A tryptophan on a β-strand marks the centre of this site: a broad aromatic surface with a histidine and an aspartate on strands nearby, facing a helix that carries more acidic residues. The target is a FERM domain-containing protein from a Bacteroidota bacterium, and the binder is a nanobody. Every structure here is modelled, and every change in binding reflects how a structure prediction model rates that variant's interface; nothing is measured.

Target sequence: MVTHSKDFEAEVRQGWFSVRRFVKDHHGKRPDLTAVLLLIGLNEVSHASESPSKEEIVDLIHVGTCTSLSIGEHYVLKQKDNQDWPHFELDKPLPSFESMRTQETYLKYYVIQYFKSKHYISDND

Starting binder sequence: QVQLQESGGGLVQAGGSLRLSCAASGSISDVLSMGWYRQAPGKQRELVAHSFPSGRAYYADSVKGRFTISRDNAKNTVYLQMNSLKPEDTAVYYCNAFVGSGGRLFQQYWGQGTQVTVSS

The two are predicted to dock like this:
């Protein structure tokens, strides 16, 4: 059962603030986590529809989630299909978390690493 | 919480067919994907197929053209039709569901597994 140290939680809070600031500056609205995951999915699918359906939005959130977690080796990109859509395999098991807040903090950490890897935010934010 | 119950495994001769089912029950929120993994003795678990709400599906190269995944969203059930079975398909097949909550948080659920054995 995973719990987070206070130092880890503070790191995530700081990085999450930087992510939200970046998104507000570039898209005009401060996002929640779901919105950020959707943006990651849109960034990774170069041919994403200009008006995705409700179901396609869910698919894109899945891409954003898997992309972020792949930085922690939980998901591995297996292939892109003939429409260039990325498909992921769960490899390293996800941890057991004591709460939904603990899970959210864990996912935010990898979202922050994604933004750092794209140079959208500073490595020391 | 969510429970996954697999069924449909068994012993079949090479060239035969089986249909696996996986029903999800419990406190179900948004299902982001459902699918099947398998693990043969001495091998790593591998993704076989999974299905997305949009109708998009993935198949491992080793099963393309032989296996078909389908969903019944009203029953929160996924099916794997396995045709032209080969001895190398012998494995324990596990259902997997990736489920989001209202905050789009993730949780992974696994079934207990169902044995598929393909005799030569």
């Amino acid at each position: 059962m995973v719990t987070h140290s206070k130092d880890f939680e503070a790191e995530v809070r700081q990085g999450w603030f930087s992510v939200r600031r970046f998104v507000k500056d570039h898209h005009g609205k401060r996002p929640d986590l779901t919105a950020v995951l959707l943006l990651i999915g849109l960034n990774e699918v170069s041919h994403a529809s200009e008006s995705p359906s409700k179901e396609e939005i869910v698919d894109l959130i899945h891409v954003g989630t898997c992309t972020s977690l792949s930085i922690g080796e939980h998901y591995v990109l297996k292939q892109k299909d003939n429409q260039d859509w990325p498909h992921f395999e769960l490899d390293k098991p996800l941890p057991s978390f004591e709460s939904m807040r603990t899970q959210e903090t864990y996912l935010k950490y990898y979202v922050i690493q994604y933004f750092k890897s794209k140079h959208y935010i500073s490595d020391n934010d | 919480q969510v429970q996954l119950q697999e069924s449909g495994g068994g012993l079949v001769q090479a060239g035969g067919s089986l249909r696996l089912s996986c029903a999800a029950s419990g406190s179900i929120s948004d299902v982001l994907s459902m699918g099947w993994y398998r693990q043969a003795p001495g091998k790593q678990r591998e993704l076989v197929a999974h299905s997305f709400p949009s109708g998009r599906a993935y198949y491992a190269d080793s099963v393309k053209g032989r296996f078909t995944i389908s969903r019944d969203n009203a029953k929160n059930t996924v099916y794997l039709q396995m045709n032209s079975l080969k001895p190398e398909d012998t494995a324990v097949y596990y259902c997997n569901a990736f489920v989001g909550s209202g905050g789009r948080l993730f949780q992974q659920y696994w079934g207990q597994g169902t044995q598929v054995t393909v005799s030569s």

Residues are numbered sequentially along each chain as shown, not by an antibody scheme. The tryptophan is target Trp85, and its neighbours are Asp81 and His87. In the starting model, binder Arg56, in CDR2, packs against Trp85 and His87 and forms a salt bridge with Asp81. The rest of CDR2 leans on the target helix that holds Glu55, Val58, Asp59 and His62. CDR3 reaches other helices and the Leu94 loop, while framework residues Tyr37 and Leu47 bond to the strand at Glu89 and Leu90. Each trial below changes the running best, and a mutation is kept only if the variant is predicted to bind better.

Trial 1 pairs Ser33Met in CDR1 with Phe52Leu in CDR2. Introduced into this binder, the pair is predicted to be an improvement for binding, and it becomes the running best. Ser33 only grazes target His62, whereas Met33 packs against it. Phe52 packs on Asp59 and His62; Leu52 keeps only Asp59. Elsewhere, binder His50 gains a hydrogen bond and packing with target His87, and Tyr58 now packs on Lys78. The longer, more hydrophobic methionine probably takes over the contact with His62, but the trial cannot say which mutation deserves the credit.

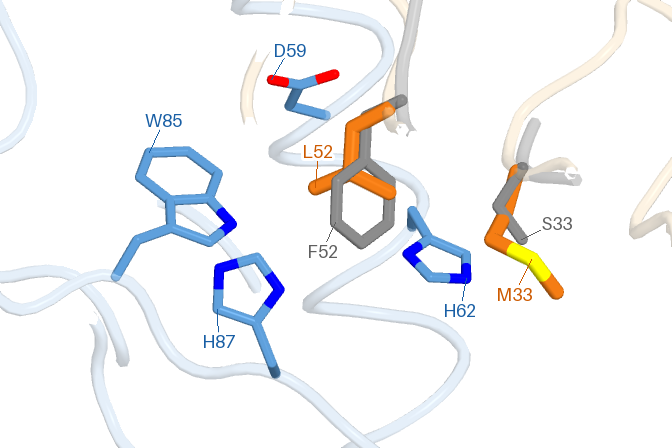
Close-up of Ser33Met and Phe52Leu, with the old side chains in gray, the new ones in orange and target residues Asp59, His62, Trp85 and His87 in blue. The close-ups each come from a single predicted structure, whose polar contacts are dashed; some don't hold up in repeat predictions, and the text doesn't count them.

Trial 2 makes Pro53Ala in CDR2. The variant, modelled in complex with the target, is seemingly a much stronger binder, and it replaces the running best. Pro53 packs on target Glu55 and Val58. Ala53 keeps both contacts and adds a hydrogen bond from its backbone to Asp59. Proline's ring closes onto its own backbone and restricts hydrogen bonding there, so the likely benefit is a backbone free to bond.

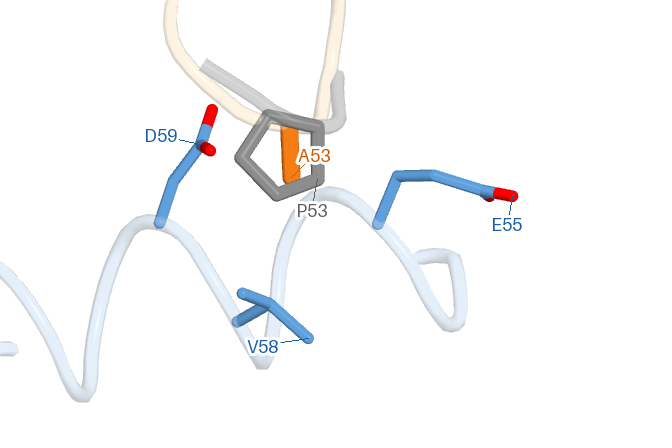
Close-up of Pro53Ala beside target residues Glu55, Val58 and Asp59.

Trial 3 tests Leu32Phe in CDR1. Predicted affinity for the target: maintained, so the running best stands. Leu32 packs on target Val58 and His62, and Phe32 holds both while also reaching Ile61. Leucine already covers this patch, which may be why a larger aromatic side chain adds nothing noticeable.

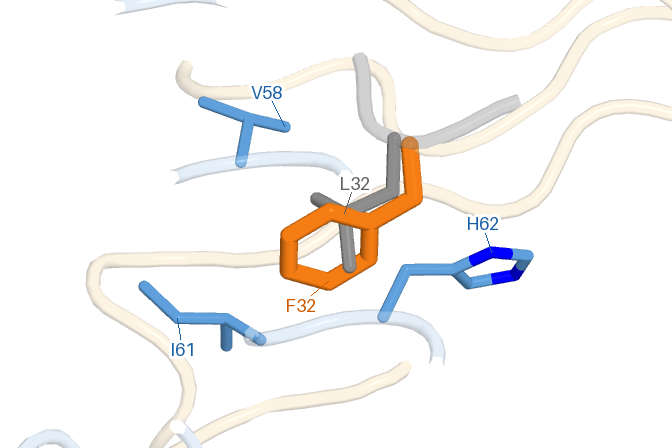
Close-up of Leu32Phe beside target residues Val58, Ile61 and His62.

Trial 4 combines Gly103Ser and Arg104Gln, neighbours in CDR3. Applied to this binder, they are predicted to be neutral for binding the target, and neither is carried forward. Ser103 gains a backbone hydrogen bond to target Thr34, where Gly103 makes only slight contact. Binder Arg104 has a salt bridge with target Glu104; the uncharged Gln104 loses it and stays only loosely near Gln103 and Glu104. Binder Gln107 now packs on Leu94, while Phe106 lets go of Leu107. These gains and losses may offset each other.

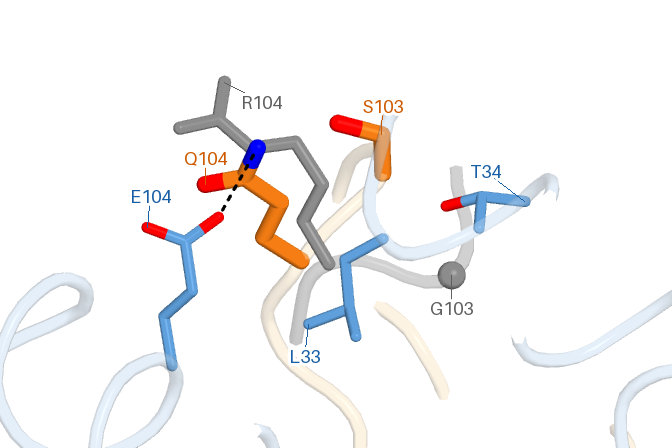
Close-up of Gly103Ser and Arg104Gln beside target residues Leu33, Thr34 and Glu104.

Trial 5 makes Tyr58Ile, at the edge of CDR2. The variant shows a predicted affinity loss, and the running best is unchanged. Tyr58 packs on target Lys78, Gln79 and His87, and Ile58 still touches all three. Binder Arg56 even gains a salt bridge with Asp59. However, Leu32 loses Val58, and the framework hydrogen bonds from Tyr37 to the backbone of Leu90 and from the backbone of Leu47 to Glu89 disappear. The missing aromatic ring is a plausible cause, since isoleucine offers no flat face to this polar, partly aromatic patch.

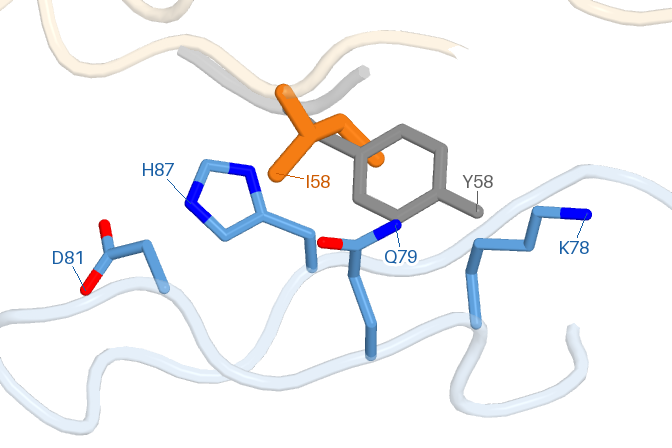
Close-up of Tyr58Ile beside target residues Lys78, Gln79, Asp81 and His87.

Trial 6 cuts a large CDR3 side chain down with Phe98Ala. Computed for this variant: unaltered binding to the target, so Phe98 remains. Phe98 packs on target His62, Thr65 and Tyr75, while the small Ala98 only brushes His62. In the new model, binder Arg56 adds a salt bridge with Asp59 and Arg104 packs on Met100. Those contacts may compensate, though they do not prove why losing so much aromatic surface costs so little.

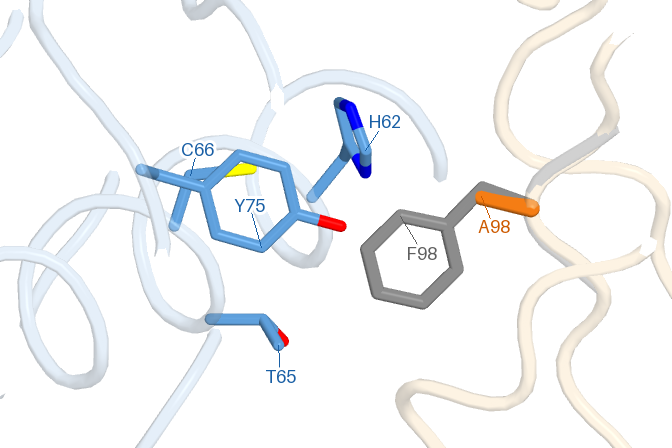
Close-up of Phe98Ala beside target residues His62, Thr65, Cys66 and Tyr75.

Trial 7 joins Leu32Phe in CDR1 to Gly103Ser in CDR3. Introduced into this binder, the pair is predicted to be a neutral change for binding, and the running best holds. Phe32 again packs on target Val58, Ile61 and His62. Ser103 finds no lasting partner on the target this time, so its bond to Thr34 is not a dependable feature of the mutation. The extra reach to Ile61 again appears to add little.

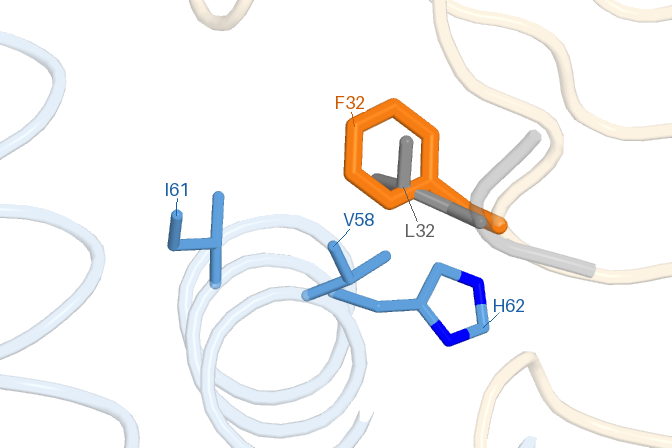
Close-up of Leu32Phe, from the pair with Gly103Ser, beside target residues Val58, Ile61 and His62.

Trial 8 isolates Gly103Ser. The variant, modelled in complex with the target, is seemingly no different as a binder, and Gly103 stays. The glycine makes slight contact with target Thr34; the serine sits loosely near Met100 instead. A small polar side chain with no firm partner would be expected to change little.

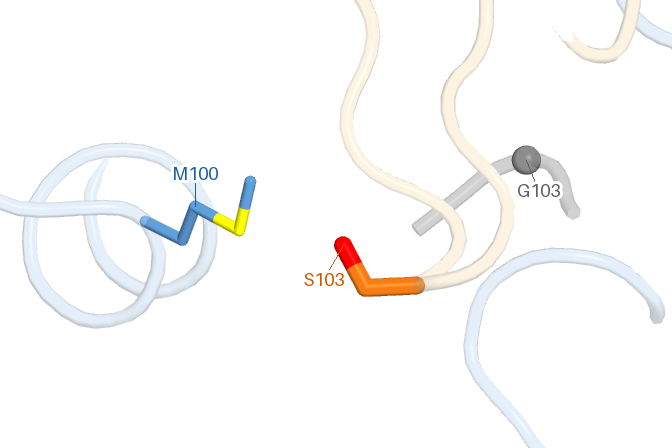
Close-up of Gly103Ser near target residue Met100, with the old binder laid onto the new pose.

Trial 9 makes Gln107His in CDR3. Predicted affinity for the target: maintained, with no change to the running best. Both Gln107 and His107 of the binder make only marginal contact with target Gln103. Nearby, Arg104 gains packing on Met100, while Phe106 loses its backbone hydrogen bond to Gln103. Since this side chain hardly engages the target in either form, its identity probably matters little.

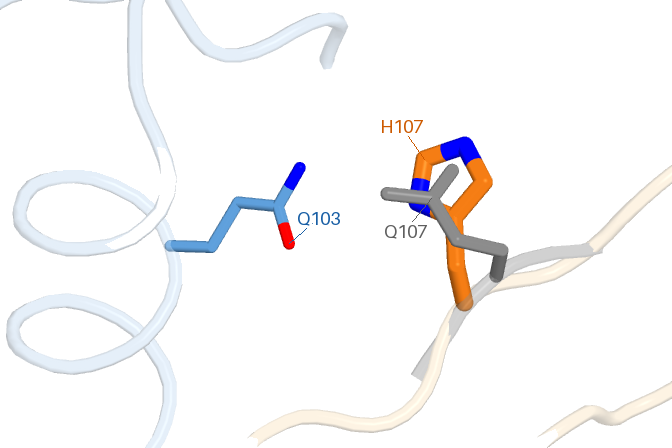
Close-up of Gln107His beside target residue Gln103.

Trial 10 tests Arg104Gln without a partner. Applied to this binder, it is predicted to be neutral for binding the target, and Arg104 is retained. The salt bridge to target Glu104 goes, leaving Gln104 loosely placed near Asp32 and Thr34, and binder Phe106 no longer packs on Leu107. Glutamine is polar but uncharged, so it cannot replace the salt bridge; the result suggests that this bridge contributes little to the prediction.

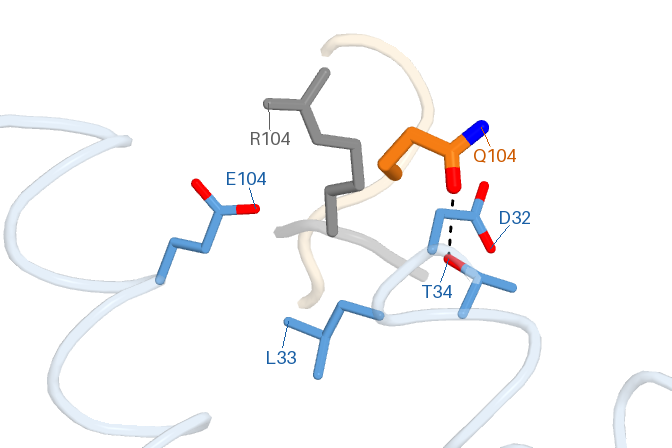
Close-up of Arg104Gln beside target residues Asp32, Leu33, Thr34 and Glu104.

Trial 11 places a negative charge in CDR3 with Gly103Asp. The variant shows predicted affinity parity, and the running best carries on. Gly103 lies lightly against target Thr34, and Asp103 has only a faint contact with Met100. With no close partner, the new charge probably has little to attract or repel.

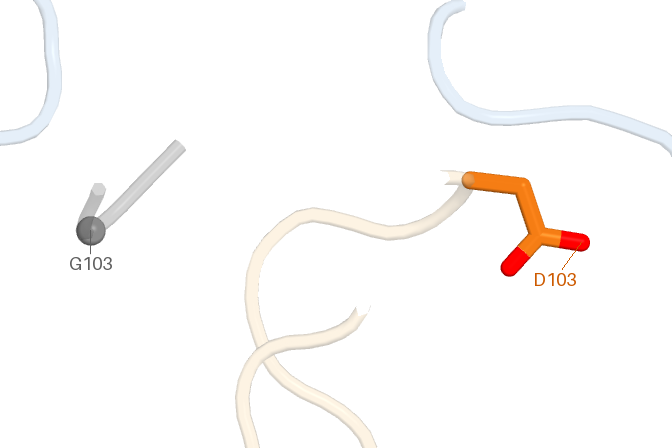
Close-up of Gly103Asp, with the old binder laid onto the new pose and no target residue close enough to be drawn.

Trial 12 reverses a charge with Arg104Glu. Computed for this variant: unaltered binding to the target, so the arginine is kept. Binder Arg104 pairs with target Glu104, whereas the new binder Glu104 settles against nothing on the target. Like charges repel, yet a side chain that makes no lasting contact may avoid most of that cost.

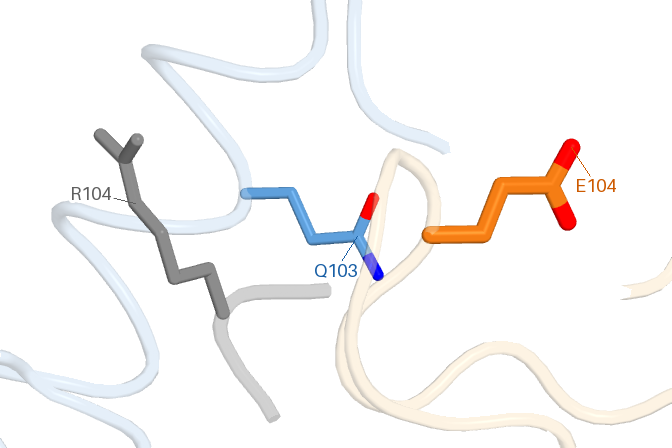
Close-up of Arg104Glu near target residue Gln103, with the old binder laid onto the new pose.

Trial 13 couples Leu32Phe with Gly102Ser in CDR3. Introduced into this binder, the two are predicted to be a neutral change for binding, and neither is adopted. Phe32 repeats its packing on target Val58, Ile61 and His62. Residue 102 has no stable contact with the target as glycine or as serine, which fits the lack of effect.

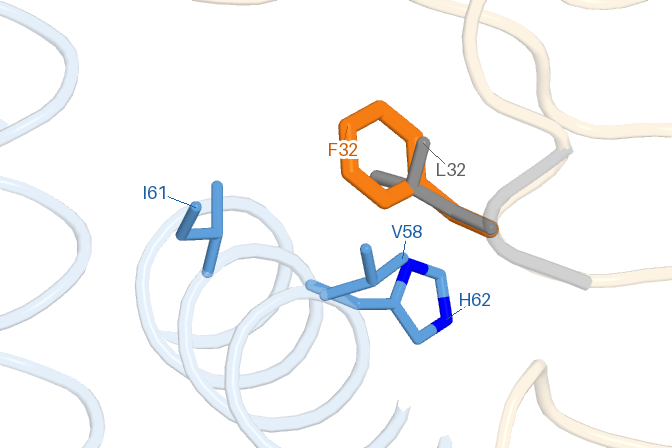
Close-up of Leu32Phe, from the pair with Gly102Ser, beside target residues Val58, Ile61 and His62.

Trial 14 changes two CDR2 residues, Leu52Ile and Tyr58Leu. The variant, modelled in complex with the target, is seemingly a far weaker binder, and the running best is untouched. Ile52 keeps Leu52's packing on target Asp59 and Trp85 and adds His87. Leu58 keeps Gln79 and His87 but loses Lys78. The whole pose shifts: Phe98 moves onto Leu90 and Arg104 onto Leu33 and Thr34, while Tyr37 and Leu47 lose their hydrogen bonds to the strand. Loss of the aromatic ring at 58 may contribute, as it may with isoleucine, but the pair leaves the share of each mutation open.

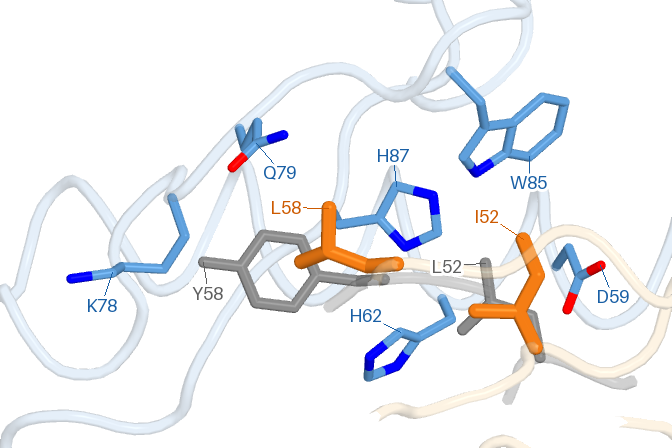
Close-up of Leu52Ile and Tyr58Leu beside target residues Asp59, His62, Lys78, Gln79, Trp85 and His87.

Trial 15 makes Tyr58Asp. Predicted affinity for the target: worsened, so Tyr58 stays. Asp58 forms a hydrogen bond with target Gln79 and still packs on Gln79 and His87, but contact with Lys78 is gone, as is Phe106's packing on Leu107. One new hydrogen bond apparently does not repay the loss of a large aromatic side chain.

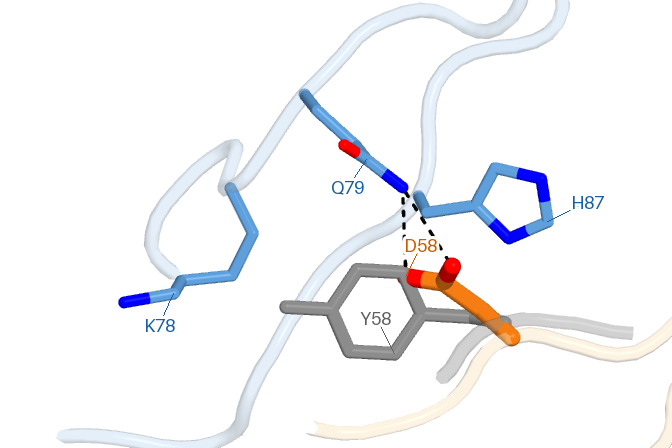
Close-up of Tyr58Asp beside target residues Lys78, Gln79 and His87.

Trial 16 pairs Asp30Ile in CDR1 with Gly103Ser in CDR3. Applied to this binder, the pair is predicted to be neutral for binding the target, and the running best remains. Asp30 barely meets target Val58, while the hydrophobic Ile30 packs on it. Ser103 makes a backbone hydrogen bond to Thr34. Against that, Leu32 loses Val58, and Phe106 loses both its backbone bond to Gln103 and its packing on Leu107. The new contacts may simply replace old ones.

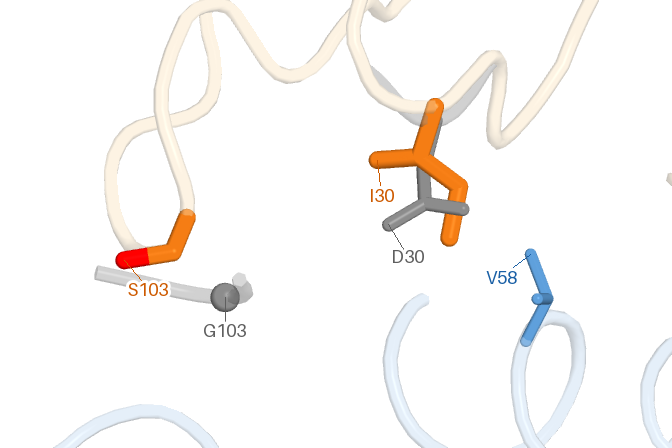
Close-up of Asp30Ile and Gly103Ser near target residue Val58, with the old binder laid onto the new pose.

Trial 17 makes Ser54Asp in CDR2. The variant shows a large predicted affinity loss, and Ser54 is kept. Ser54 packs on target Glu55 and hydrogen-bonds to Asp59 through both its backbone and its side chain. With Asp54 the model no longer settles on a trustworthy placement, so the new contacts cannot be read. Repulsion is the likely reason: the mutation sets a negative charge among acidic target residues.

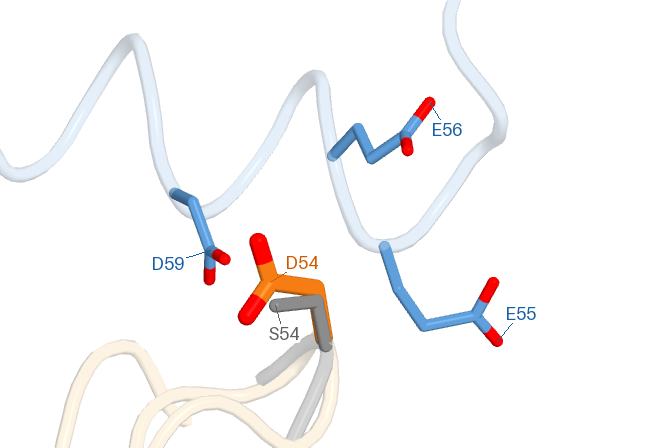
Close-up of Ser54Asp beside target residues Glu55, Glu56 and Asp59, with the variant laid onto the earlier design's pose.

The overall best is therefore the variant from trial 2, which carries Ser33Met, Phe52Leu and Pro53Ala and is predicted to bind far better than the starting design.

Final binder sequence: QVQLQESGGGLVQAGGSLRLSCAASGSISDVLMMGWYRQAPGKQRELVAHSLASGRAYYADSVKGRFTISRDNAKNTVYLQMNSLKPEDTAVYYCNAFVGSGGRLFQQYWGQGTQVTVSS

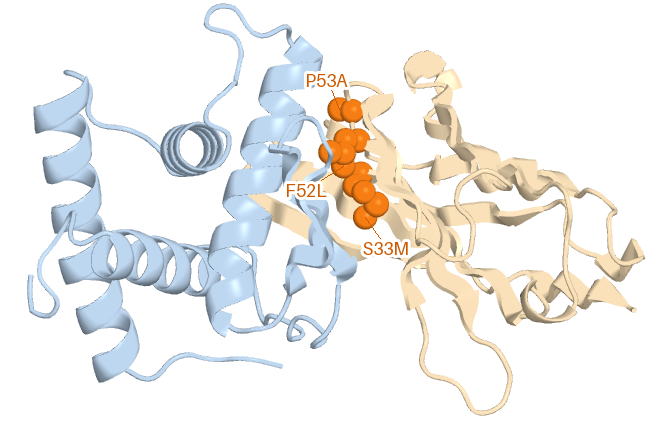
The whole final complex, with the target in pale blue, the binder in pale orange and the side chains that differ from the start as orange spheres.

What the predictions favor is a CDR2 that fits closely between the acidic helix and the strand around Trp85. Position 53 does best with a small residue whose backbone can bond to Asp59; alanine is preferred to proline. Position 54 suits a small, uncharged polar residue such as serine, and aspartate should be avoided there. Position 58 favors tyrosine: isoleucine and aspartate are each predicted to weaken binding, and leucine appears only in a pair that fares far worse. Methionine at 33 and leucine at 52 are favored together, with their separate contributions unknown.

Other positions look more tolerant. Leucine and phenylalanine serve equally well at 32, and replacing Phe98 with alanine makes no clear difference. Changes at 103, 104 and 107 also leave the prediction level, even when a salt bridge is lost, so contacts there are poor guides to gain. Arg56, with its salt bridge to Asp81, and the framework bonds of Tyr37 and Leu47 look worth preserving, but that rests on their modelled contacts, since none of the three is mutated here.